# Side chains at the interface of a minibinder and a DnaB-like domain

The target is a DNA helicase DnaB-like N-terminal domain-containing protein from Caballeronia.

Target sequence: MKFEDDIRTRAEQRVLACLLRKNIALCHCSWLMPHYFSHDQHGMIFAAIRSLIAQGRVADMETVFWYLDETYPRFHVSGDYLAFLAEDLDVTVVHCGYYAAKLLVPGERP

Starting binder sequence: MSREEAKRFVEAKRDEFVENYERGYGLDMLVSLILLIYIDEYGDFPDEDEAEEFLEAVREELREIIAEHRASQ

Predicted starting complex, target first:
């Protein structure tokens, strides 16, 4: 799976990376919702993470994969992509709010 | 990084953040925006504890600014 290398897309990836590594990062972007993501796949991954956390479950690349496979069986989220986000992307967890703010459109209504 | 510096940073941008509040931006979204503006201007914090202290101070100042604005309506 390959996305355009732009600032917003990279910020979306970095938010998801933070969350997949440390679920507590959600406290830095608690306002964030799936519709803020410009890519449907990123929104679905985020929705899965948020749902798992709300259920008191750990959200990581494995639990998110199975959650999406069960909930959206025809979508087929890439396990390799989840592993890339969870393990390979370089992020700083306390920056999660900084990354998330890049998804906001200045001057527009939230 | 001092809490007073964080509060001065937010106060200097009071009108902008009050305007965003009126457009429907909630407190948590405003805190995220301030973090973006600050890091873009001054760079990252030395460590996680200073970043968390900054965020706490910003949230406190924004809450006061919004309360003052609402009381003046």
């Amino acid at each position: 799976m390959k996305f355009e290398d732009d600032i917003r897309t990279r910020a979306e990836q970095r938010v998801l990376a933070c969350l997949l590594r440390k679920n507590i990062a959600l406290c830095h972007c608690s306002w964030l919702m799936p519709h803020y993501f410009s890519h449907d796949q990123h929104g679905m991954i985020f929705a899965a993470i948020r749902s798992l956390i709300a259920q008191g479950r750990v959200a990581d690349m494995e639990t998110v994969f199975w959650y999406l496979d069960e909930t959206y069986p025809r979508f087929h989220v890439s396990g390799d992509y989840l592993a890339f986000l969870a393990e390979d992307l370089d992020v700083t967890v306390v920056h999660c709010g900084y990354y998330a703010a890049k998804l906001l459109v200045p001057g527009e209504r939230p | 990084m001092s809490r007073e510096e964080a509060k001065r940073f937010v106060e200097a941008k009071r009108d902008e953040f009050v305007e965003n509040y009126e457009r429907g931006y909630g407190l948590d979204m405003l805190v995220s925006l301030i973090l973006l503006i600050y890091i873009d201007e001054y760079g990252d914090f030395p460590d996680e504890d200073e970043a968390e202290e900054f965020l706490e101070a910003v949230r406190e100042e924004l809450r006061e600014i919004i309360a003052e604005h609402r009381a003046s309506q």

All structures and effects on binding described here are computed predictions, and none has been measured.

## Variant 1: L36F/D40S

In binder helix 2, Leu36 lies against target Tyr98, Ala101 and Lys102, and Asp40 hydrogen-bonds to that same tyrosine. What happens with phenylalanine at 36 and serine at 40?

Result: The pair is predicted to weaken binding relative to the start, which remains the running best. No reliable bound structure emerges. The ring may crowd the site, or serine may fall short of the hydrogen bond.

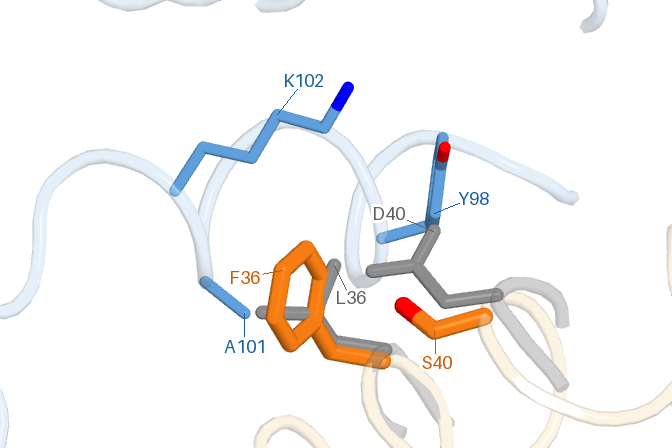
L36F/D40S laid onto the earlier pose near target Tyr98, Ala101 and Lys102, with old side chains gray, new ones orange and target residues blue. Dashes in these pictures mark polar contacts in a single prediction; the text follows the consensus of the predictions, so the two can differ.

## Variant 2: S32H

Ser32, in binder helix 2, both touches and hydrogen-bonds to target Trp31. How does histidine fare here?

Result: Computed binding goes down sharply, and the binder's placement becomes uncertain. Histidine can form hydrogen bonds too, but its ring probably needs more room than this site offers.

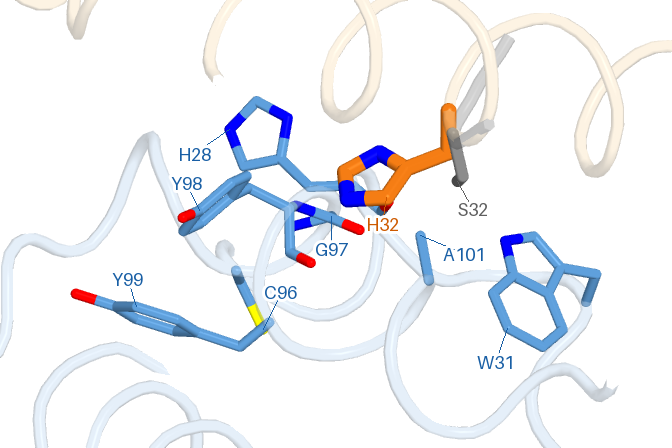
S32H laid onto the earlier pose, with target residues including His28, Trp31 and Gly97.

## Variant 3: L36V/I39L

Binder Leu36 contacts target Tyr98, Ala101 and Lys102, while binder Ile39, a turn along helix 2, meets target His95 and Tyr98. What follows from swapping both for other aliphatic residues?

Result: The variant comes out behind the running best in the prediction, with no well-defined complex. Both edits keep the hydrophobic character but move the branch point, so altered shape or reach at either position may be responsible.

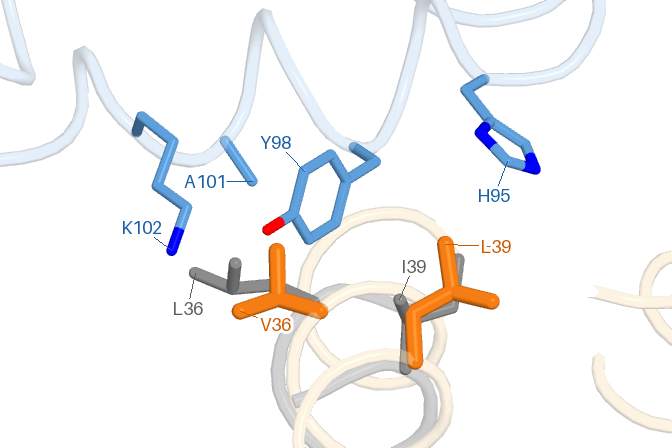
L36V/I39L beside target His95, Tyr98, Ala101 and Lys102.

## Variant 4: D40I

Binder Asp40 hydrogen-bonds from helix 2 to target Tyr98. How does a hydrophobic isoleucine compare?

Result: The edit is predicted to be deleterious and leaves the binding mode unresolved. Isoleucine's side chain cannot accept a hydrogen bond from the tyrosine hydroxyl. Losing that bond could explain this outcome and contribute to that of L36F/D40S.

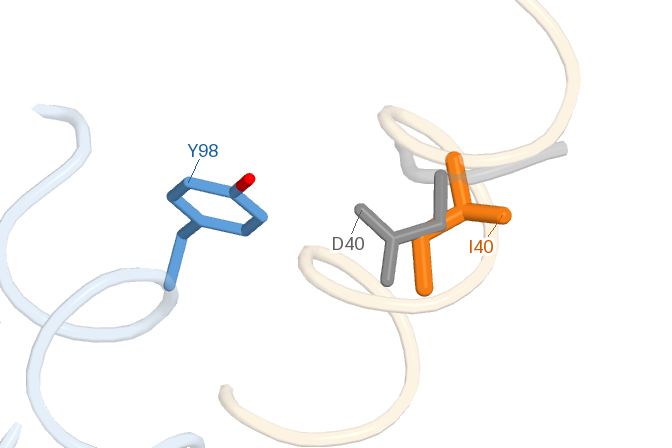
D40I beside target Tyr98.

## Variant 5: S32N

Binder Ser32 sits against target Trp31 and shares a hydrogen bond with it. What does asparagine, polar but smaller than histidine, do in its place?

Result: There is a large predicted loss, and no dependable pose. With two larger polar residues faring alike, serine's small size looks important in addition to its ability to hydrogen-bond.

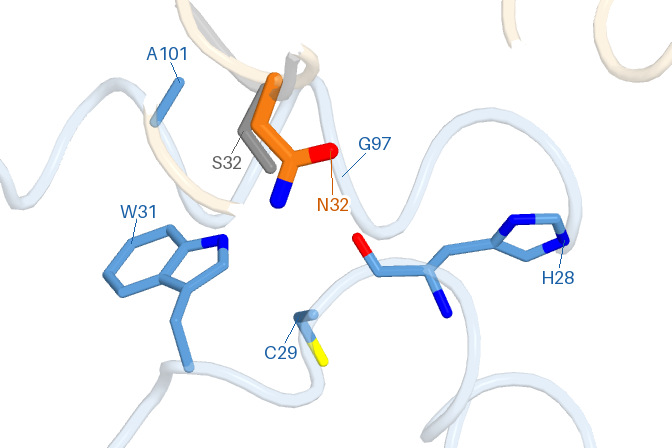
S32N laid onto the earlier pose, with target residues including His28, Trp31 and Gly97.

## Variant 6: E48K

Glu48, in binder helix 3, rests against target Val94. What is the effect of reversing its charge?

Result: Lysine is predicted to weaken binding greatly, and the complex is poorly defined. The valine contact alone does not explain this, since both side chains offer it a hydrocarbon stem. Repulsion from nearby target Lys22 is one possibility.

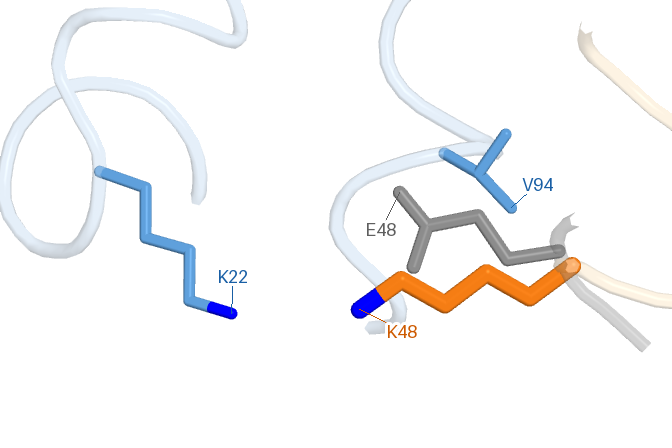
E48K laid onto the earlier pose near target Lys22 and Val94.

## Variant 7: E52I

From helix 3, binder Glu52 hydrogen-bonds to target His28 and touches target Val94. Does isoleucine help or hurt?

Result: Computed binding goes down, with no trustworthy view of the new contacts. Isoleucine could suit valine, but it offers histidine no polar partner, and its branched shape may fit less easily than a flexible glutamate.

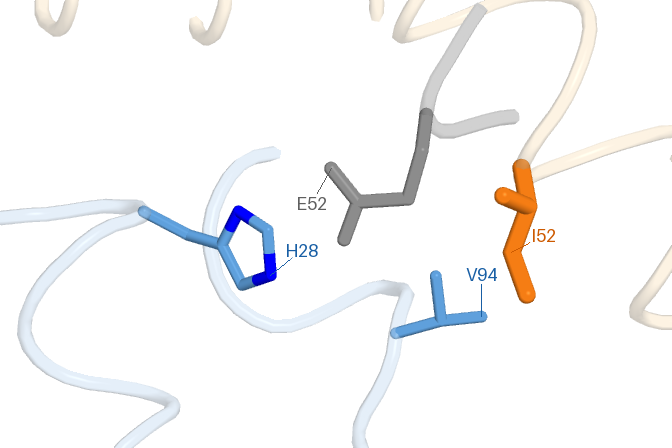
E52I beside target His28 and Val94.

## Variant 8: M29L

Met29, in binder helix 2, nestles among target Trp31, Leu104 and Pro110. How does leucine perform in this hydrophobic patch?

Result: Leucine comes out behind in the prediction, and the binder finds no clear placement. Methionine's longer, unbranched chain probably follows this surface in a way that a forked side chain cannot.

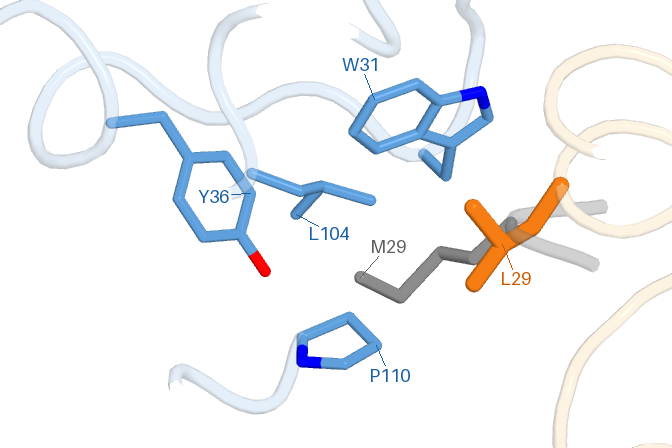
M29L among target Trp31, Tyr36, Leu104 and Pro110.

## Variant 9: L35Y/A51L

Binder Leu35 in helix 2 contacts target Tyr98, and binder Ala51 in helix 3 contacts target Val94. What happens when both grow?

Result: Together the edits are predicted to be strongly deleterious, and the bound arrangement is uncertain. Extra bulk may hold the binder away from the target helix, though neither edit can be singled out.

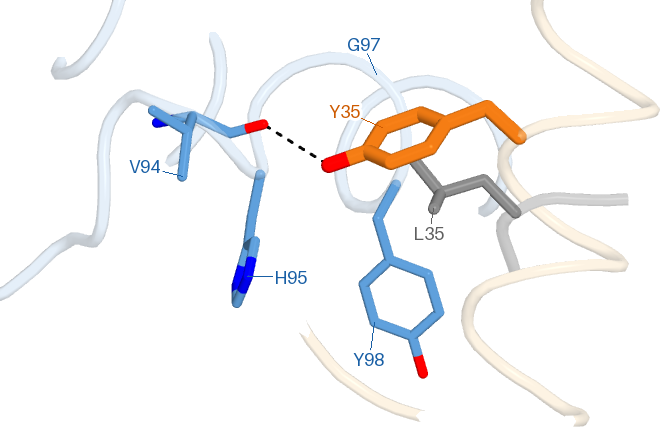
The L35Y edit near target Val94, His95, Gly97 and Tyr98.

## Variant 10: Y25H/L36Y

Tyr25, in a binder loop, leans on target Pro110, while binder Leu36 meets target Tyr98, Ala101 and Lys102. What comes of histidine at 25 and tyrosine at 36?

Result: The outcome is a predicted loss, without a settled pose. Histidine may cover the proline less well, or a ring at 36 may fit poorly, as suspected for L36F/D40S.

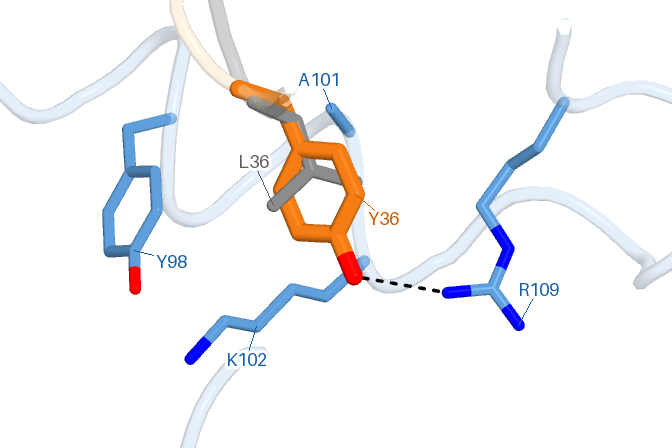
The L36Y edit near target Tyr98, Ala101, Lys102 and Arg109.

## Variant 11: D28S/M29Q

Early in helix 2, binder Asp28 hydrogen-bonds to target Ser30, and binder Met29 touches target Trp31, Leu104 and Pro110. How do serine and glutamine compare?

Result: This pair is predicted to weaken binding, and its contacts cannot be assigned reliably. Serine may be too short for the hydrogen bond, while glutamine would bring a polar amide into a hydrophobic patch. Either could account for the change.

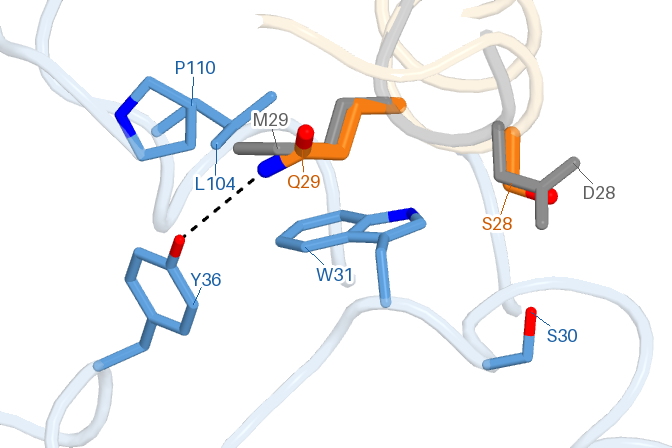
D28S/M29Q with target Ser30, Trp31, Tyr36, Leu104 and Pro110.

## Variant 12: L33D

Leu33, in binder helix 2, touches target Leu104. What does aspartate do here?

Result: Computed binding goes down steeply, with no convincing docked structure. A carboxylate is costly to strip of water beside a hydrophobic residue, and aspartate also tends to destabilize helices, so both effects may contribute.

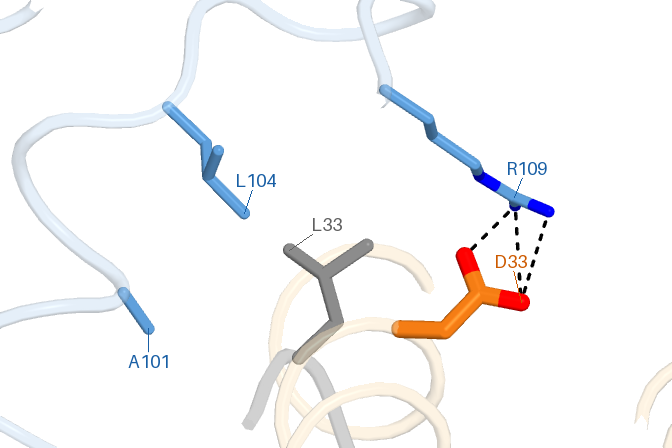
L33D near target Ala101, Leu104 and Arg109.

## Variant 13: L36K

The running best is still the start, with binder Leu36 against target Tyr98, Ala101 and Lys102. How does lysine fare at this position?

Result: Lysine is predicted to strengthen binding greatly, and L36K enters the running best. It touches the same target residues, while binder Leu33 loses contact with target Leu104. Lysine's slender stem plausibly preserves the packing while its charged tip reaches water, an option that phenylalanine, valine and tyrosine lack. The contacts alone do not explain the size of the change.

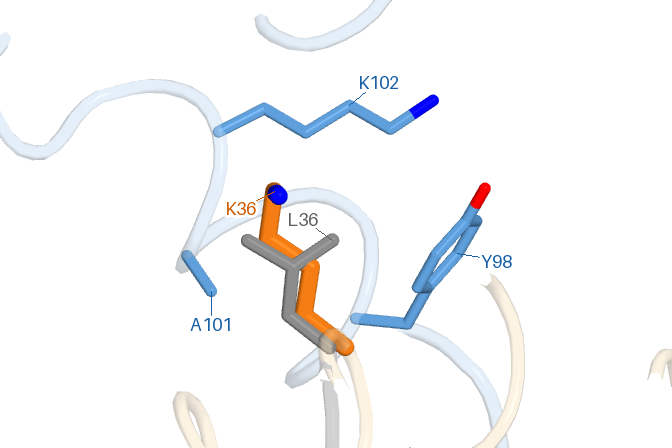
L36K beside target Tyr98, Ala101 and Lys102.

## Variant 14: A51E

Binder Ala51 presents its methyl group from helix 3 to target Val94. With L36K in place, what does glutamate bring?

Result: The variant comes out far behind the running best in the prediction, and its pose is uncertain. A larger, charged residue probably suits this close hydrophobic contact poorly. A need for small size would also fit L35Y/A51L.

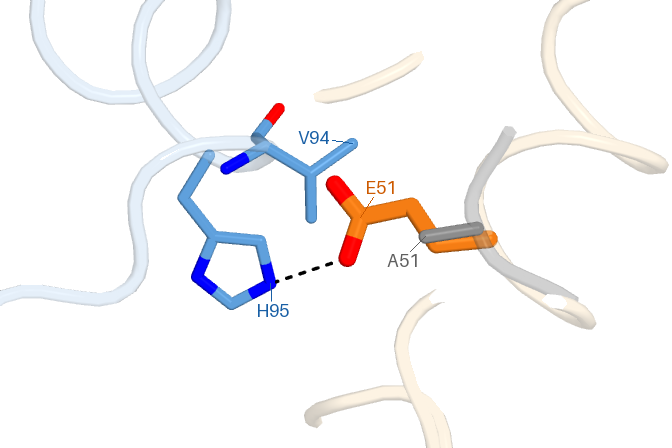
A51E beside target Val94 and His95.

## Variant 15: V58A

Val58, in binder helix 3, has no consistent contact with the target. What follows from trimming it to alanine?

Result: Computed binding goes up, and V58A joins L36K in the running best. Ala58 makes no steady contact either. Elsewhere, binder Arg23 gains contact with target Gly107, and binder Tyr25 hydrogen-bonds to the backbone of target Val105 and Glu108. Losses include binder Met29's contact with target Leu104 and binder Asp44's hydrogen bond to target His95. The effect is presumably indirect: alanine favors helices and may let the binder settle differently.

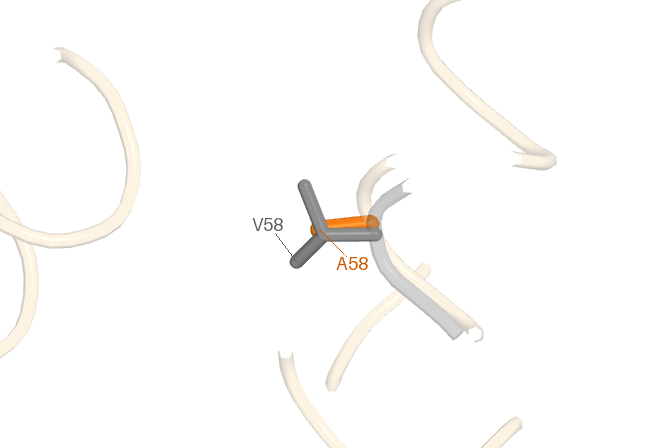
V58A, with no target residue close enough to be drawn.

## Variant 16: G26S/I34A

Neither Gly26, in a binder loop, nor Ile34, in binder helix 2, touches the target steadily. What happens when they become serine and alanine?

Result: The pair is predicted to be beneficial, and both edits are carried forward. Ser26 only grazes target Trp31, and Ala34 has no lasting target contact. Binder Arg23 adds contact with target Glu108, while binder Tyr25 gives up its hydrogen bonds to the target backbone. A less flexible loop or altered helix packing might be responsible, but the contacts offer no clear explanation and neither edit can take sole credit.

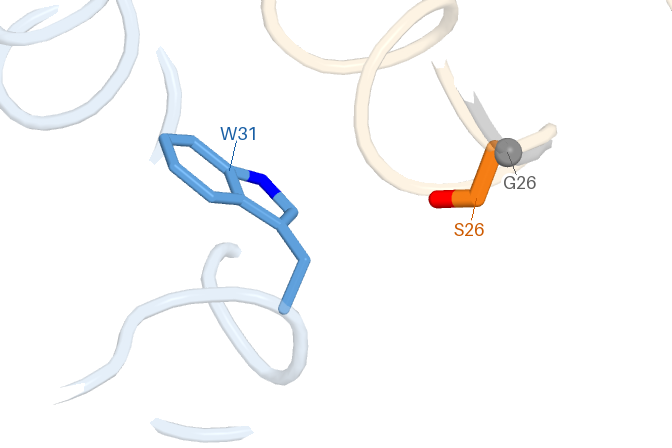
The G26S edit near target Trp31.

## Variant 17: D44M

Asp44, in the binder loop between helices 2 and 3, touches target His95 but no longer hydrogen-bonds to it. How does methionine compare?

Result: The edit brings a predicted gain and is added to the running best. Met44 itself has no steady target contact. However, binder Phe45 now lies against target His95 and Tyr98, and binder Leu35 also reaches that histidine as binder Ile39 leaves it. Binder Glu52 loses its hydrogen bond to target His28. Replacing the aspartate may let the loop shift so that the phenylalanine meets the target's aromatic rings.

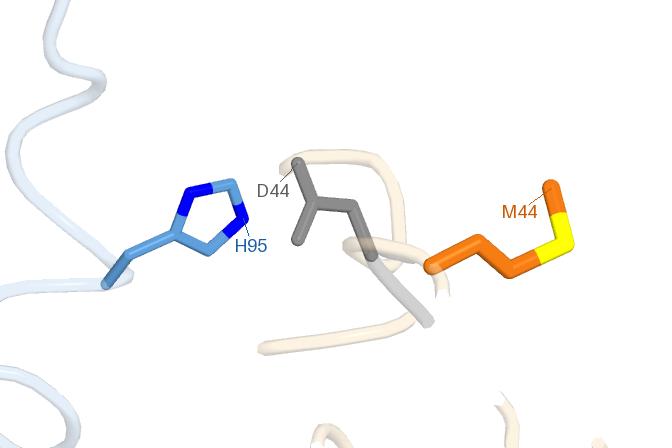
D44M near target His95.

## Variant 18: R23D

Arg23, in binder helix 1, runs along target Gly107, Glu108 and Arg109 and hydrogen-bonds to the glycine's backbone. What is the effect of aspartate?

Result: A large predicted loss follows, so arginine stays. Asp23 merely brushes target Arg109 and Pro110, and distant contacts also disappear, including binder Leu35 with target His95 and binder Phe45 with target Tyr99. Aspartate lacks arginine's reach and hydrogen-bond donors and may be repelled by target Glu108, which could unsettle the wider interface.

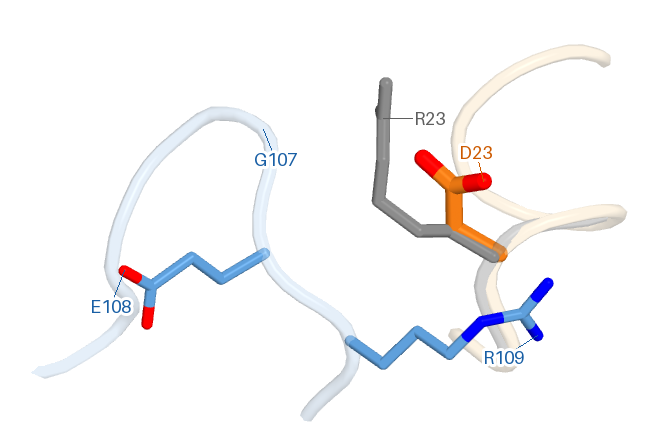
R23D beside target Gly107, Glu108 and Arg109.

## The overall best: G26S/I34A/L36K/D44M/V58A

Variant 17 is the overall best. It comes out far ahead of the start in the prediction, and its interface is modelled with confidence.

Final binder sequence: MSREEAKRFVEAKRDEFVENYERGYSLDMLVSLALKIYIDEYGMFPDEDEAEEFLEAAREELREIIAEHRASQ

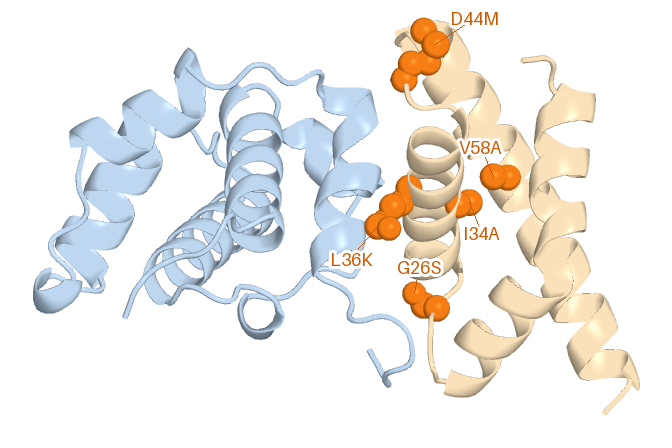
The whole final complex, with the target pale blue, the binder pale orange and side chains that differ from the start as orange spheres.

## What this target wants from a binder

The predictions favor a binder whose helix 2 spans target Trp31 and the target helix from His95 to Lys102. At binder position 32 they favor a small serine, which in the final model hydrogen-bonds to target Trp31 and the backbone of target His28. Flexible Met29 is preferred to leucine against target Trp31 and Pro110. At binder position 36, lysine gives the largest predicted gain, lying along target Tyr98, Ala101 and Lys102. Binder Asp28 bonds to target Ser30, and binder Leu35 and Ile39 cover target Tyr98, although these positions were only edited in pairs.

On one flank, the predictions favor a long, positive Arg23 on the binder, reaching the target loop from Gly107 to Arg109, with binder Tyr25 nearby on target Leu104 and Pro110. On the other, binder Phe45 meets target His95, Tyr98 and Tyr99, and the backbone of binder Pro46 bonds to that histidine. Around target Val94, the favored binder residues are a small Ala51 between Glu48 and Glu52. V58A, D44M and the G26S/I34A pair also improve computed binding with little direct contact, probably by adjusting how other residues are presented.

The binder edits most strongly disfavored in the predictions are larger residues at 32, charge reversal at 23 or 48, an acid at 33 or 51, and added bulk at 35 and 51 together. Replacing binder Asp40 or Glu52 with isoleucine is also predicted to weaken the starting design's binding, even though their original hydrogen bonds are absent from the final model.